# Nanobody design against an Enterococcus cecorum LytR/AlgR regulator

The target is a LytR/AlgR family response regulator transcription factor from Enterococcus cecorum, possibly a single domain of it.

Target sequence: MDEFVYFKVDDRYIEVHLVNKKDNFLILSRIKDLEQKFVELPFIRCHKSYIISLIQSEKITVTSASLSNQETIPVGRRFYPKL

Starting nanobody, numbered sequentially along the chain: QVQLVESGGGLVQAGGSLRLSCAVSGRDIRINRGGWFRQAPGKEREFVATIRSSSGSTLYADSVKGRFTISRDTAKNMVFLQMNSLKIEDTALYYCAVLVFQYDYETGEYEYRNYWGQGTQVTVSS

Predicted starting complex, target first:
Amino acid sequence: MDEFVYFKVDDRYIEVHLVNKKDNFLILSRIKDLEQKFVELPFIRCHKSYIISLIQSEKITVTSASLSNQETIPVGRRFYPKL
Amino acid sequence: QVQLVESGGGLVQAGGSLRLSCAVSGRDIRINRGGWFRQAPGKEREFVATIRSSSGSTLYADSVKGRFTISRDTAKNMVFLQMNSLKIEDTALYYCAVLVFQYDYETGEYEYRNYWGQGTQVTVSS
Repeated sequence: MDEFVYFKVDDRYIEVHLVNKKDNFLILSRIKDLEQKFVELPFIRCHKSYIISLIQSEKITVTSASLSNQETIPVGRRFYPKL
Repeated sequence: QVQLVESGGGLVQAGGSLRLSCAVSGRDIRINRGGWFRQAPGKEREFVATIRSSSGSTLYADSVKGRFTISRDTAKNMVFLQMNSLKIEDTALYYCAVLVFQYDYETGEYEYRNYWGQGTQVTVSS
């Protein structure tokens, strides 16, 4: 659970981004289905194309989320109020 | 500015109970989500329980279901973990983690920020 940093839509796949970047992988899934699996877990959909780990998030603003791996992920207008 | 204080750990015999507390202090803040995690020696940190402050909805790791209860006090910005029927395998350093909604005076905007405690030791003896 702690190894996941974020999930990103890539065409018909989801990129799974881990704390250890060399272990990143793809899954065949829709982001909405993945979001449903994460209901009440420490993951949140912050953009039409992204789900982030709240554990690995350092700061979330109306435009972006800063993550523990030094990446910045966009936050969508429709998603920020749902946090 | 925001401070997180954990308490309630200690030594307890198997079958006993402990209550962990996590208090978050700061101006113009509220807890959005709280959670407990634990790390035993030689093991990776694992999820224990989480609570969404607004709804009170909870989720537990299978290993603690029916024995542990997470709760919160929204007015006091506190998160709790009631641990009953403790087992030797529950021995670990327990961490509180909170997603805090707060005002950033430098930017003039609200933000969510994640905070972790230093951990409180729980030791269960036979």

All structures and binding effects here are computational predictions, with no experimental measurements behind them.

## CDR3 and the target's Leu54–Ile60 and Tyr80 regions

The mutant Y110K+Y112L scores level with the starting design, which remains the parent, the best design so far. In CDR3, the backbone of Tyr110 hydrogen-bonds to the target's Tyr80, whereas Lys110 finds no steady partner. Leu112 keeps the tyrosine's backbone pairing with target Ile60 and its packing against Ile60, Tyr80 and Leu83, so these contacts do not seem to need a ring. The binder's Leu99 also reaches Ile60.

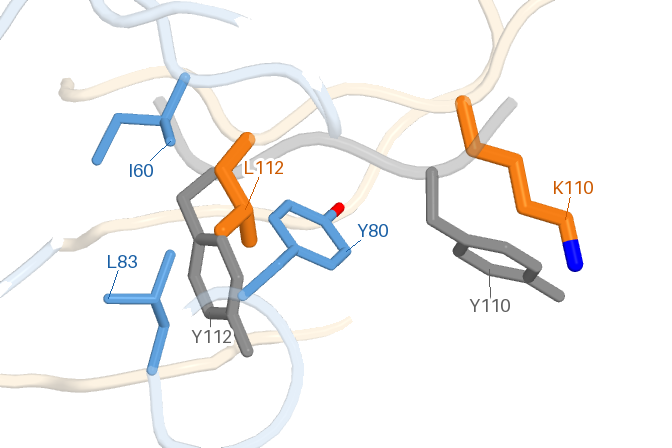
Y110K+Y112L beside target Ile60, Tyr80 and Leu83, with old side chains in gray, new ones in orange and target residues in blue. These views use one predicted model apiece and draw its polar contacts as dashes; some don't hold up in repeat predictions, and the text doesn't count them.

F101L+R113K scores below the parent and is dropped. CDR3 position 101 only grazes the target's Tyr80 as either phenylalanine or leucine. Arg113 sits near the like charge of target Lys59, while Lys113 brushes Glu58 and Lys59. Framework Arg45 loses its salt bridge to target Asp2, which may matter, but the cost cannot be assigned to either edit.

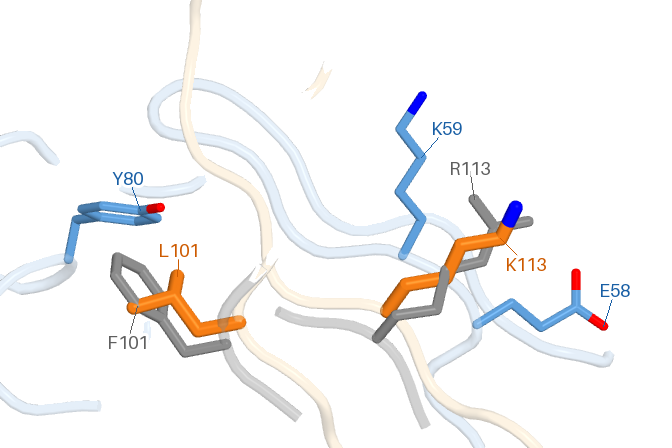
F101L+R113K with target Glu58, Lys59 and Tyr80.

With N114F, the mutant scores far above the parent and replaces it. Asn114 in CDR3 hydrogen-bonds to the target backbone at Leu54, Ile55, Ser57 and Glu58. Phenylalanine gives up those bonds and packs against Leu41, Leu54 and Ile55, and covering this hydrophobic patch is probably worth more than the polar network.

The surrounding contacts shift too. Binder Arg33 reaches Ile44, Leu99 reaches Leu83, and Arg113 bonds to the Glu58 backbone, while binder Phe37 leaves Ile55 and Leu59 leaves Leu41.

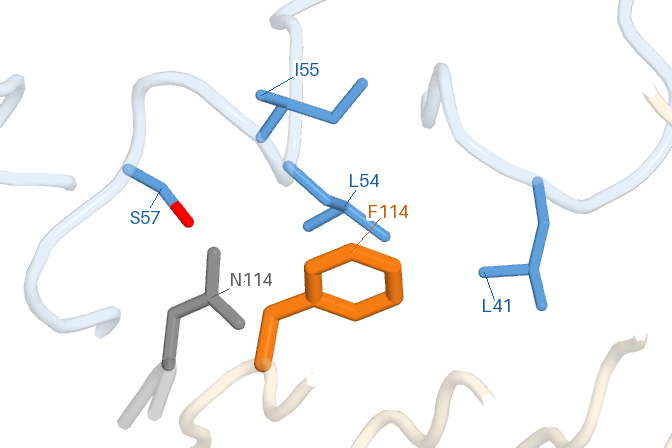
N114F with target Leu41, Leu54, Ile55 and Ser57.

L59V+F114D scores far below the parent and is discarded. In the parent, CDR2 Leu59 rests on target Val39 and Phe114 covers the hydrophobic patch, but the mutant cannot be placed on the target with confidence. A carboxylate among leucines and an isoleucine is the likely problem, although the shorter side chain at 59 may contribute.

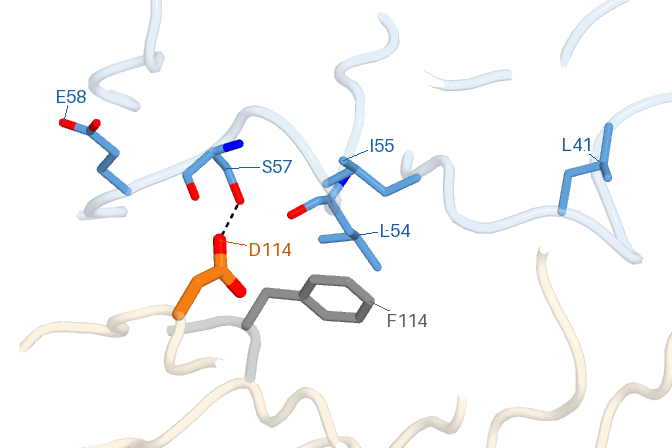
F114D with target Leu41, Leu54, Ile55, Ser57 and Glu58.

## CDR1 at the Val39–Pro42 loop, and neighboring CDR3 positions

The edit R33F scores below the parent, so arginine stays. From CDR1, Arg33 forms a salt bridge with target Glu40, packs on Leu41 and Ile44, and hydrogen-bonds to the Lys82 backbone. Phenylalanine can make neither polar interaction and rests on Pro42 instead. Binder Phe47 and Thr50 gain contacts with Leu41 and Glu40, but Leu59, Leu99 and Arg113 each lose one.

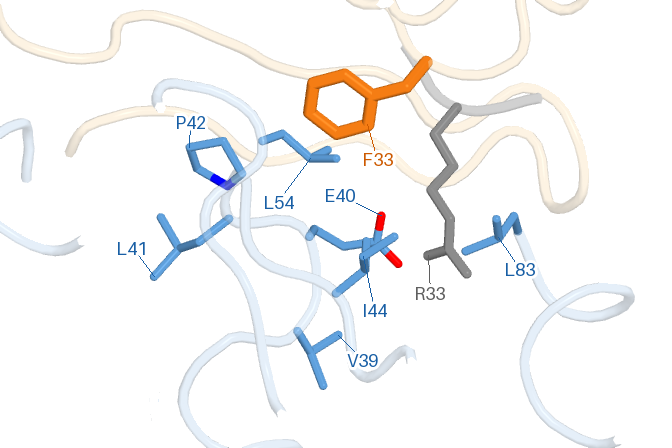
R33F with target Val39, Glu40, Leu41, Pro42, Ile44, Leu54 and Leu83.

On its own, F101L ties with the parent and is not kept. Either side chain makes only glancing contact with target Tyr80, and binder Leu99 slips off Leu83 at no evident cost. This hints that R113K caused the earlier paired loss, though the parent has changed since then.

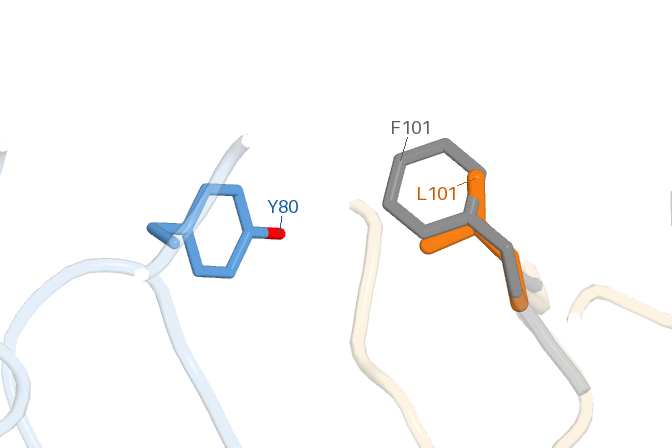
F101L with target Tyr80.

G35W scores above the parent and is carried forward. With no side chain, Gly35 in CDR1 scarcely reaches the target's Leu41. Tryptophan packs against Leu41, Pro42 and Leu54 and hydrogen-bonds to the Glu40 backbone. A large ring with a donor NH appears to suit this space, where hydrophobic side chains lie beside an accessible backbone. The gain comes despite Leu99 losing target Leu83 and Arg113 losing its bond to Glu58.

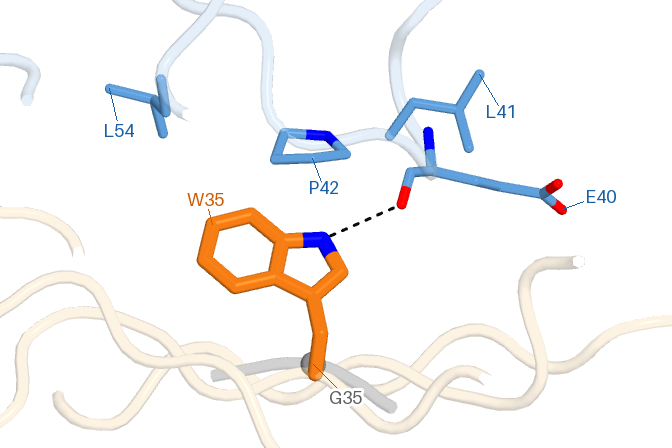
G35W with target Glu40, Leu41, Pro42 and Leu54.

E111W also scores above the parent, and becomes the new one. Glu111 in CDR3 packs on the target's Lys59 without forming a salt bridge. Tryptophan keeps that contact and extends to Thr61, plausibly because a broad ring covers the strand and the lysine's hydrocarbon stem more fully. Binder Arg113 leaves Lys59 and regains its bond to the Glu58 backbone.

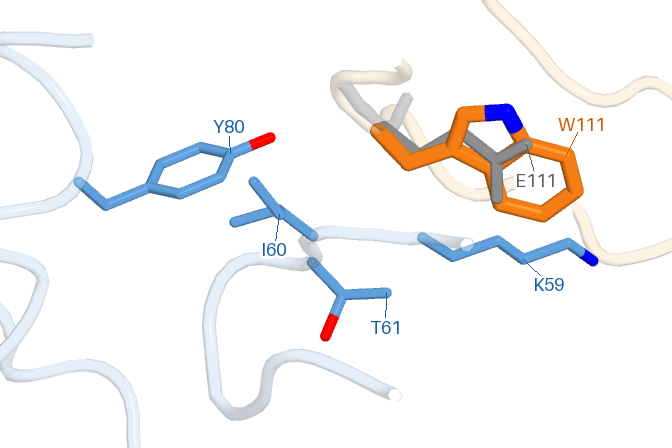
E111W with target Lys59, Ile60, Thr61 and Tyr80.

The R33Y mutant scores below the parent and is set aside. By this point, the binder's Arg33 hydrogen-bonds to the backbone of target Val39. Tyrosine packs on Ile44 instead, and its hydroxyl does not replace the bond, perhaps because a rigid ring cannot aim it at the same spot.

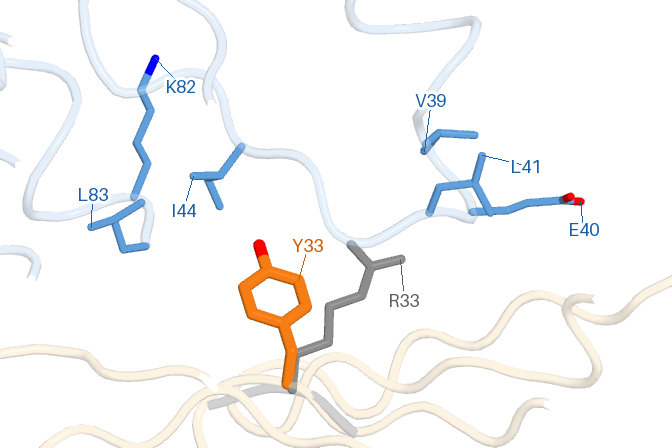
R33Y with target Val39, Glu40, Leu41, Ile44, Lys82 and Leu83.

R33W scores far below the parent and is not retained. The bond to target Val39 disappears, tryptophan only skims Leu83, and nearby Trp35 loses its packing on Leu41. Binder Arg52 gains a bond to the Lys82 backbone and Asp104 a salt bridge to Lys59, without rescuing the mutant. Phenylalanine, tyrosine and tryptophan all fall short here, suggesting that position 33 needs arginine's flexible, polar reach.

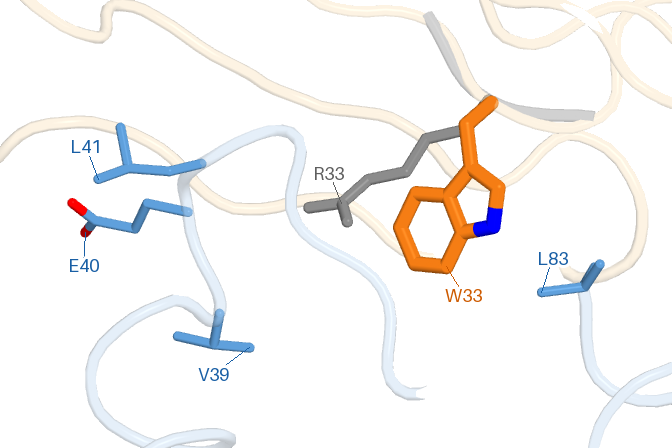
R33W with target Val39, Glu40, Leu41 and Leu83.

## The Glu58–Lys59 strand and the interface edges

R113W leaves the mutant scoring far below the parent, which stands. Arg113 packs on the target's Glu58 and hydrogen-bonds to its backbone, whereas tryptophan packs on Glu58 and Lys59 without that bond. The lost bond is an incomplete explanation, since G35W improves the design while losing it too. Ring bulk or the removal of positive charge beside Glu58 may be responsible.

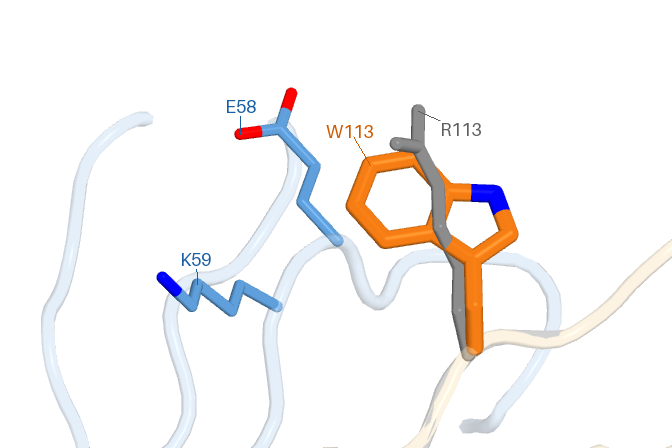
R113W with target Glu58 and Lys59.

For D104Y, the mutant scores below the parent and is dropped. Neither side chain at this CDR3 position has a steady target contact, and the only change is that binder Arg113 packs on target Lys59. The contacts do not explain the decline.

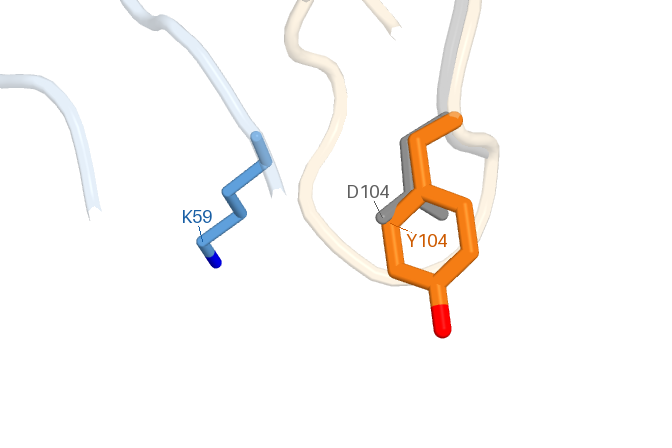
D104Y with target Lys59.

F101D scores about the same as the parent, so Phe101 stays. Its faint contact with target Tyr80 vanishes with aspartate. Elsewhere, binder Asp104 forms a salt bridge to Lys59 and Arg113 loses its bond to Glu58. Position 101 apparently contributes little in this pose, consistent with its earlier tolerance of leucine.

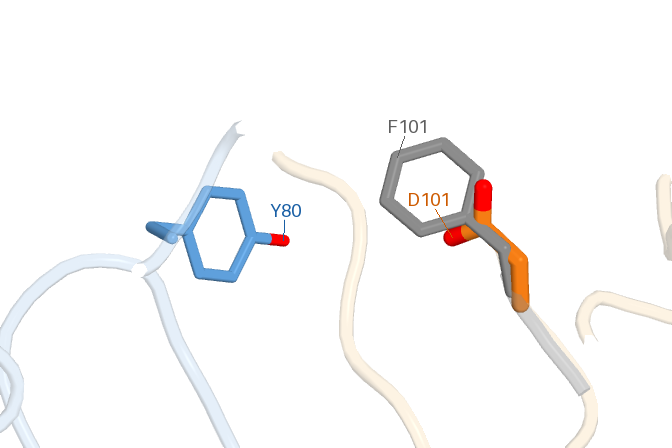
F101D with target Tyr80.

The T50R mutant scores below the parent and goes no further. Thr50 in CDR2 lies just within reach of target Glu40, but arginine forms no salt bridge there and merely brushes Val39. Binder Arg33 loses its bond to Val39 and Trp35 its packing on Leu41, while framework Trp116 picks up Met1. The long side chain may crowd the CDR1 contacts.

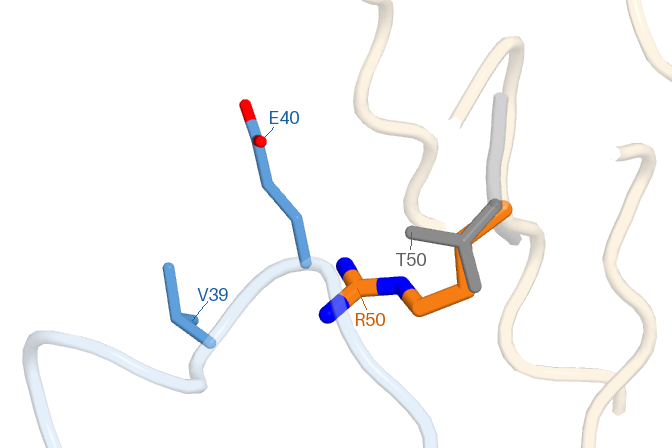
T50R with target Val39 and Glu40.

## The Tyr80–Leu83 segment and flanking contacts

Y110D+Y112L scores above the parent, and both edits are carried forward. Tyr110 now sits only loosely against target Thr61 and Tyr80, whereas Asp110 bonds to Tyr80 through its own backbone and packs on Leu83. Leu112 preserves the backbone pairing with Ile60 and the packing on Tyr80. It gains Pro81 but gives up the tyrosine's packing on Ile60 and Leu83 and its bond to the Leu83 backbone.

Binder Phe101 now packs on Tyr80, Pro81 and Lys82, while Asn32 and Arg113 lose their bonds to Leu83 and Glu58. The smaller side chains may let the target's tail settle against Phe101, but neither edit can be credited alone.

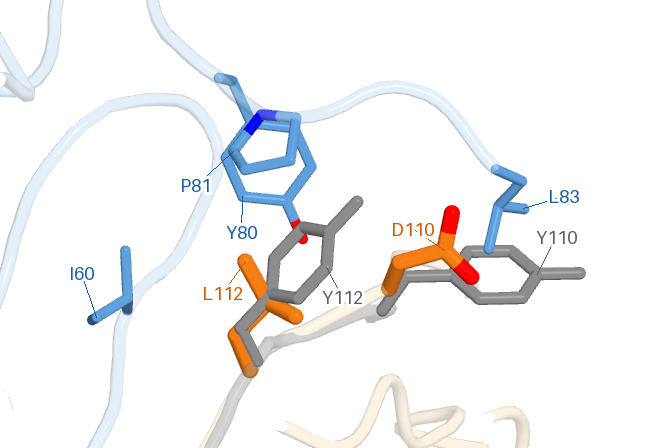
Y110D+Y112L with target Ile60, Tyr80, Pro81 and Leu83.

L59I+R113K scores on a par with the parent and is not adopted. The binder's Ile59 packs on target Val39 and Glu40 just as leucine does. Lys113 replaces arginine's packing on Glu58 with a salt bridge and a bond to that residue's backbone, yet the pair brings no predicted gain. Lysine appears tolerable here, so its part in the F101L+R113K loss remains uncertain.

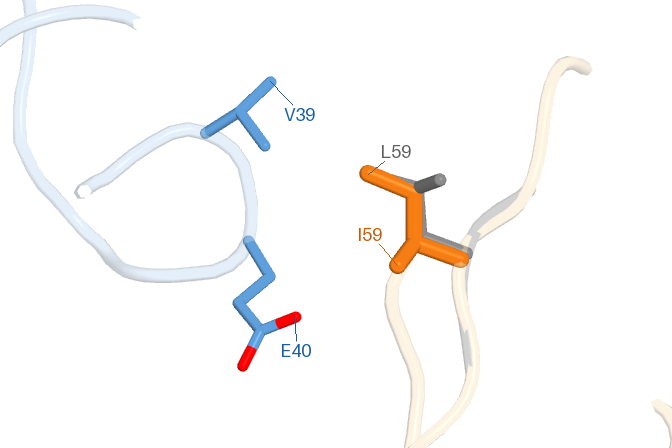
L59I with target Val39 and Glu40.

D110W scores no differently from the parent, which keeps its aspartate. Both residues bond to target Tyr80 through their backbone and pack on Leu83. With such different side chains performing alike, main-chain placement probably matters more here than charge or size.

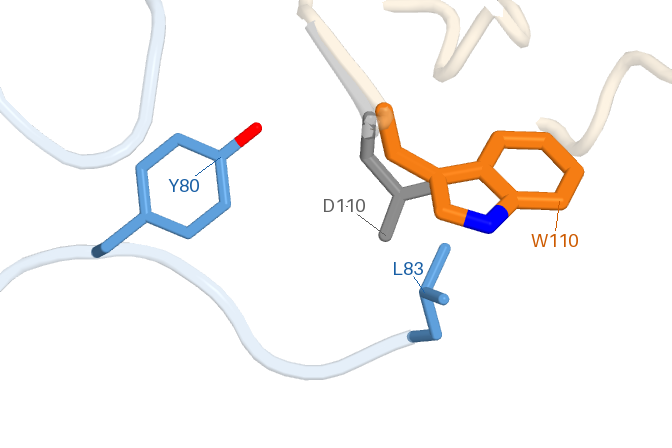
D110W with target Tyr80 and Leu83.

## What the predictions favor at this interface

The best design carries G35W+Y110D+E111W+Y112L+N114F. It scores far above the starting nanobody, and its interface is predicted with confidence.

Final sequence: QVQLVESGGGLVQAGGSLRLSCAVSGRDIRINRGWWFRQAPGKEREFVATIRSSSGSTLYADSVKGRFTISRDTAKNMVFLQMNSLKIEDTALYYCAVLVFQYDYETGEDWLRFYWGQGTQVTVSS

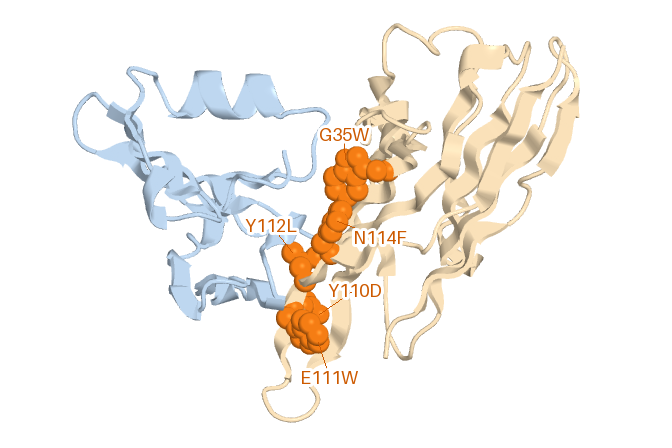
The final complex, with the target in pale blue, the binder in pale orange and side chains that differ from the start as orange spheres.

Above all, the predictions favor aromatic cover for the target's hydrophobic patch of Leu41, Pro42, Leu54 and Ile55. Binder Phe114 and Trp35 provide it, supported by Leu99 and framework Phe37 and Trp116. The adjoining target backbone favors hydrogen-bond donors, with Trp35 bonding to Glu40 and Arg33 to Val39. Leucine or isoleucine at binder position 59 packs alongside.

Along the target's Glu58–Thr61 strand, the favored arrangement is tryptophan at 111 over Lys59, a flexible positive residue at 113 beside Glu58, and backbone pairing between position 112 and Ile60. Asp104, which forms a salt bridge to Lys59 in the final model, is preferred to tyrosine. At the target's tail, Phe101 and Leu112 pack on Tyr80 and Pro81, while position 110 supplies a backbone bond as either aspartate or tryptophan.

The predictions argue against aromatic rings at binder position 33, tryptophan at 113, arginine at 50 and, probably, negative charge at 114. Added bulk is favored where it covers nonpolar surface and leaves the neighboring packing on the hydrophobic patch in place.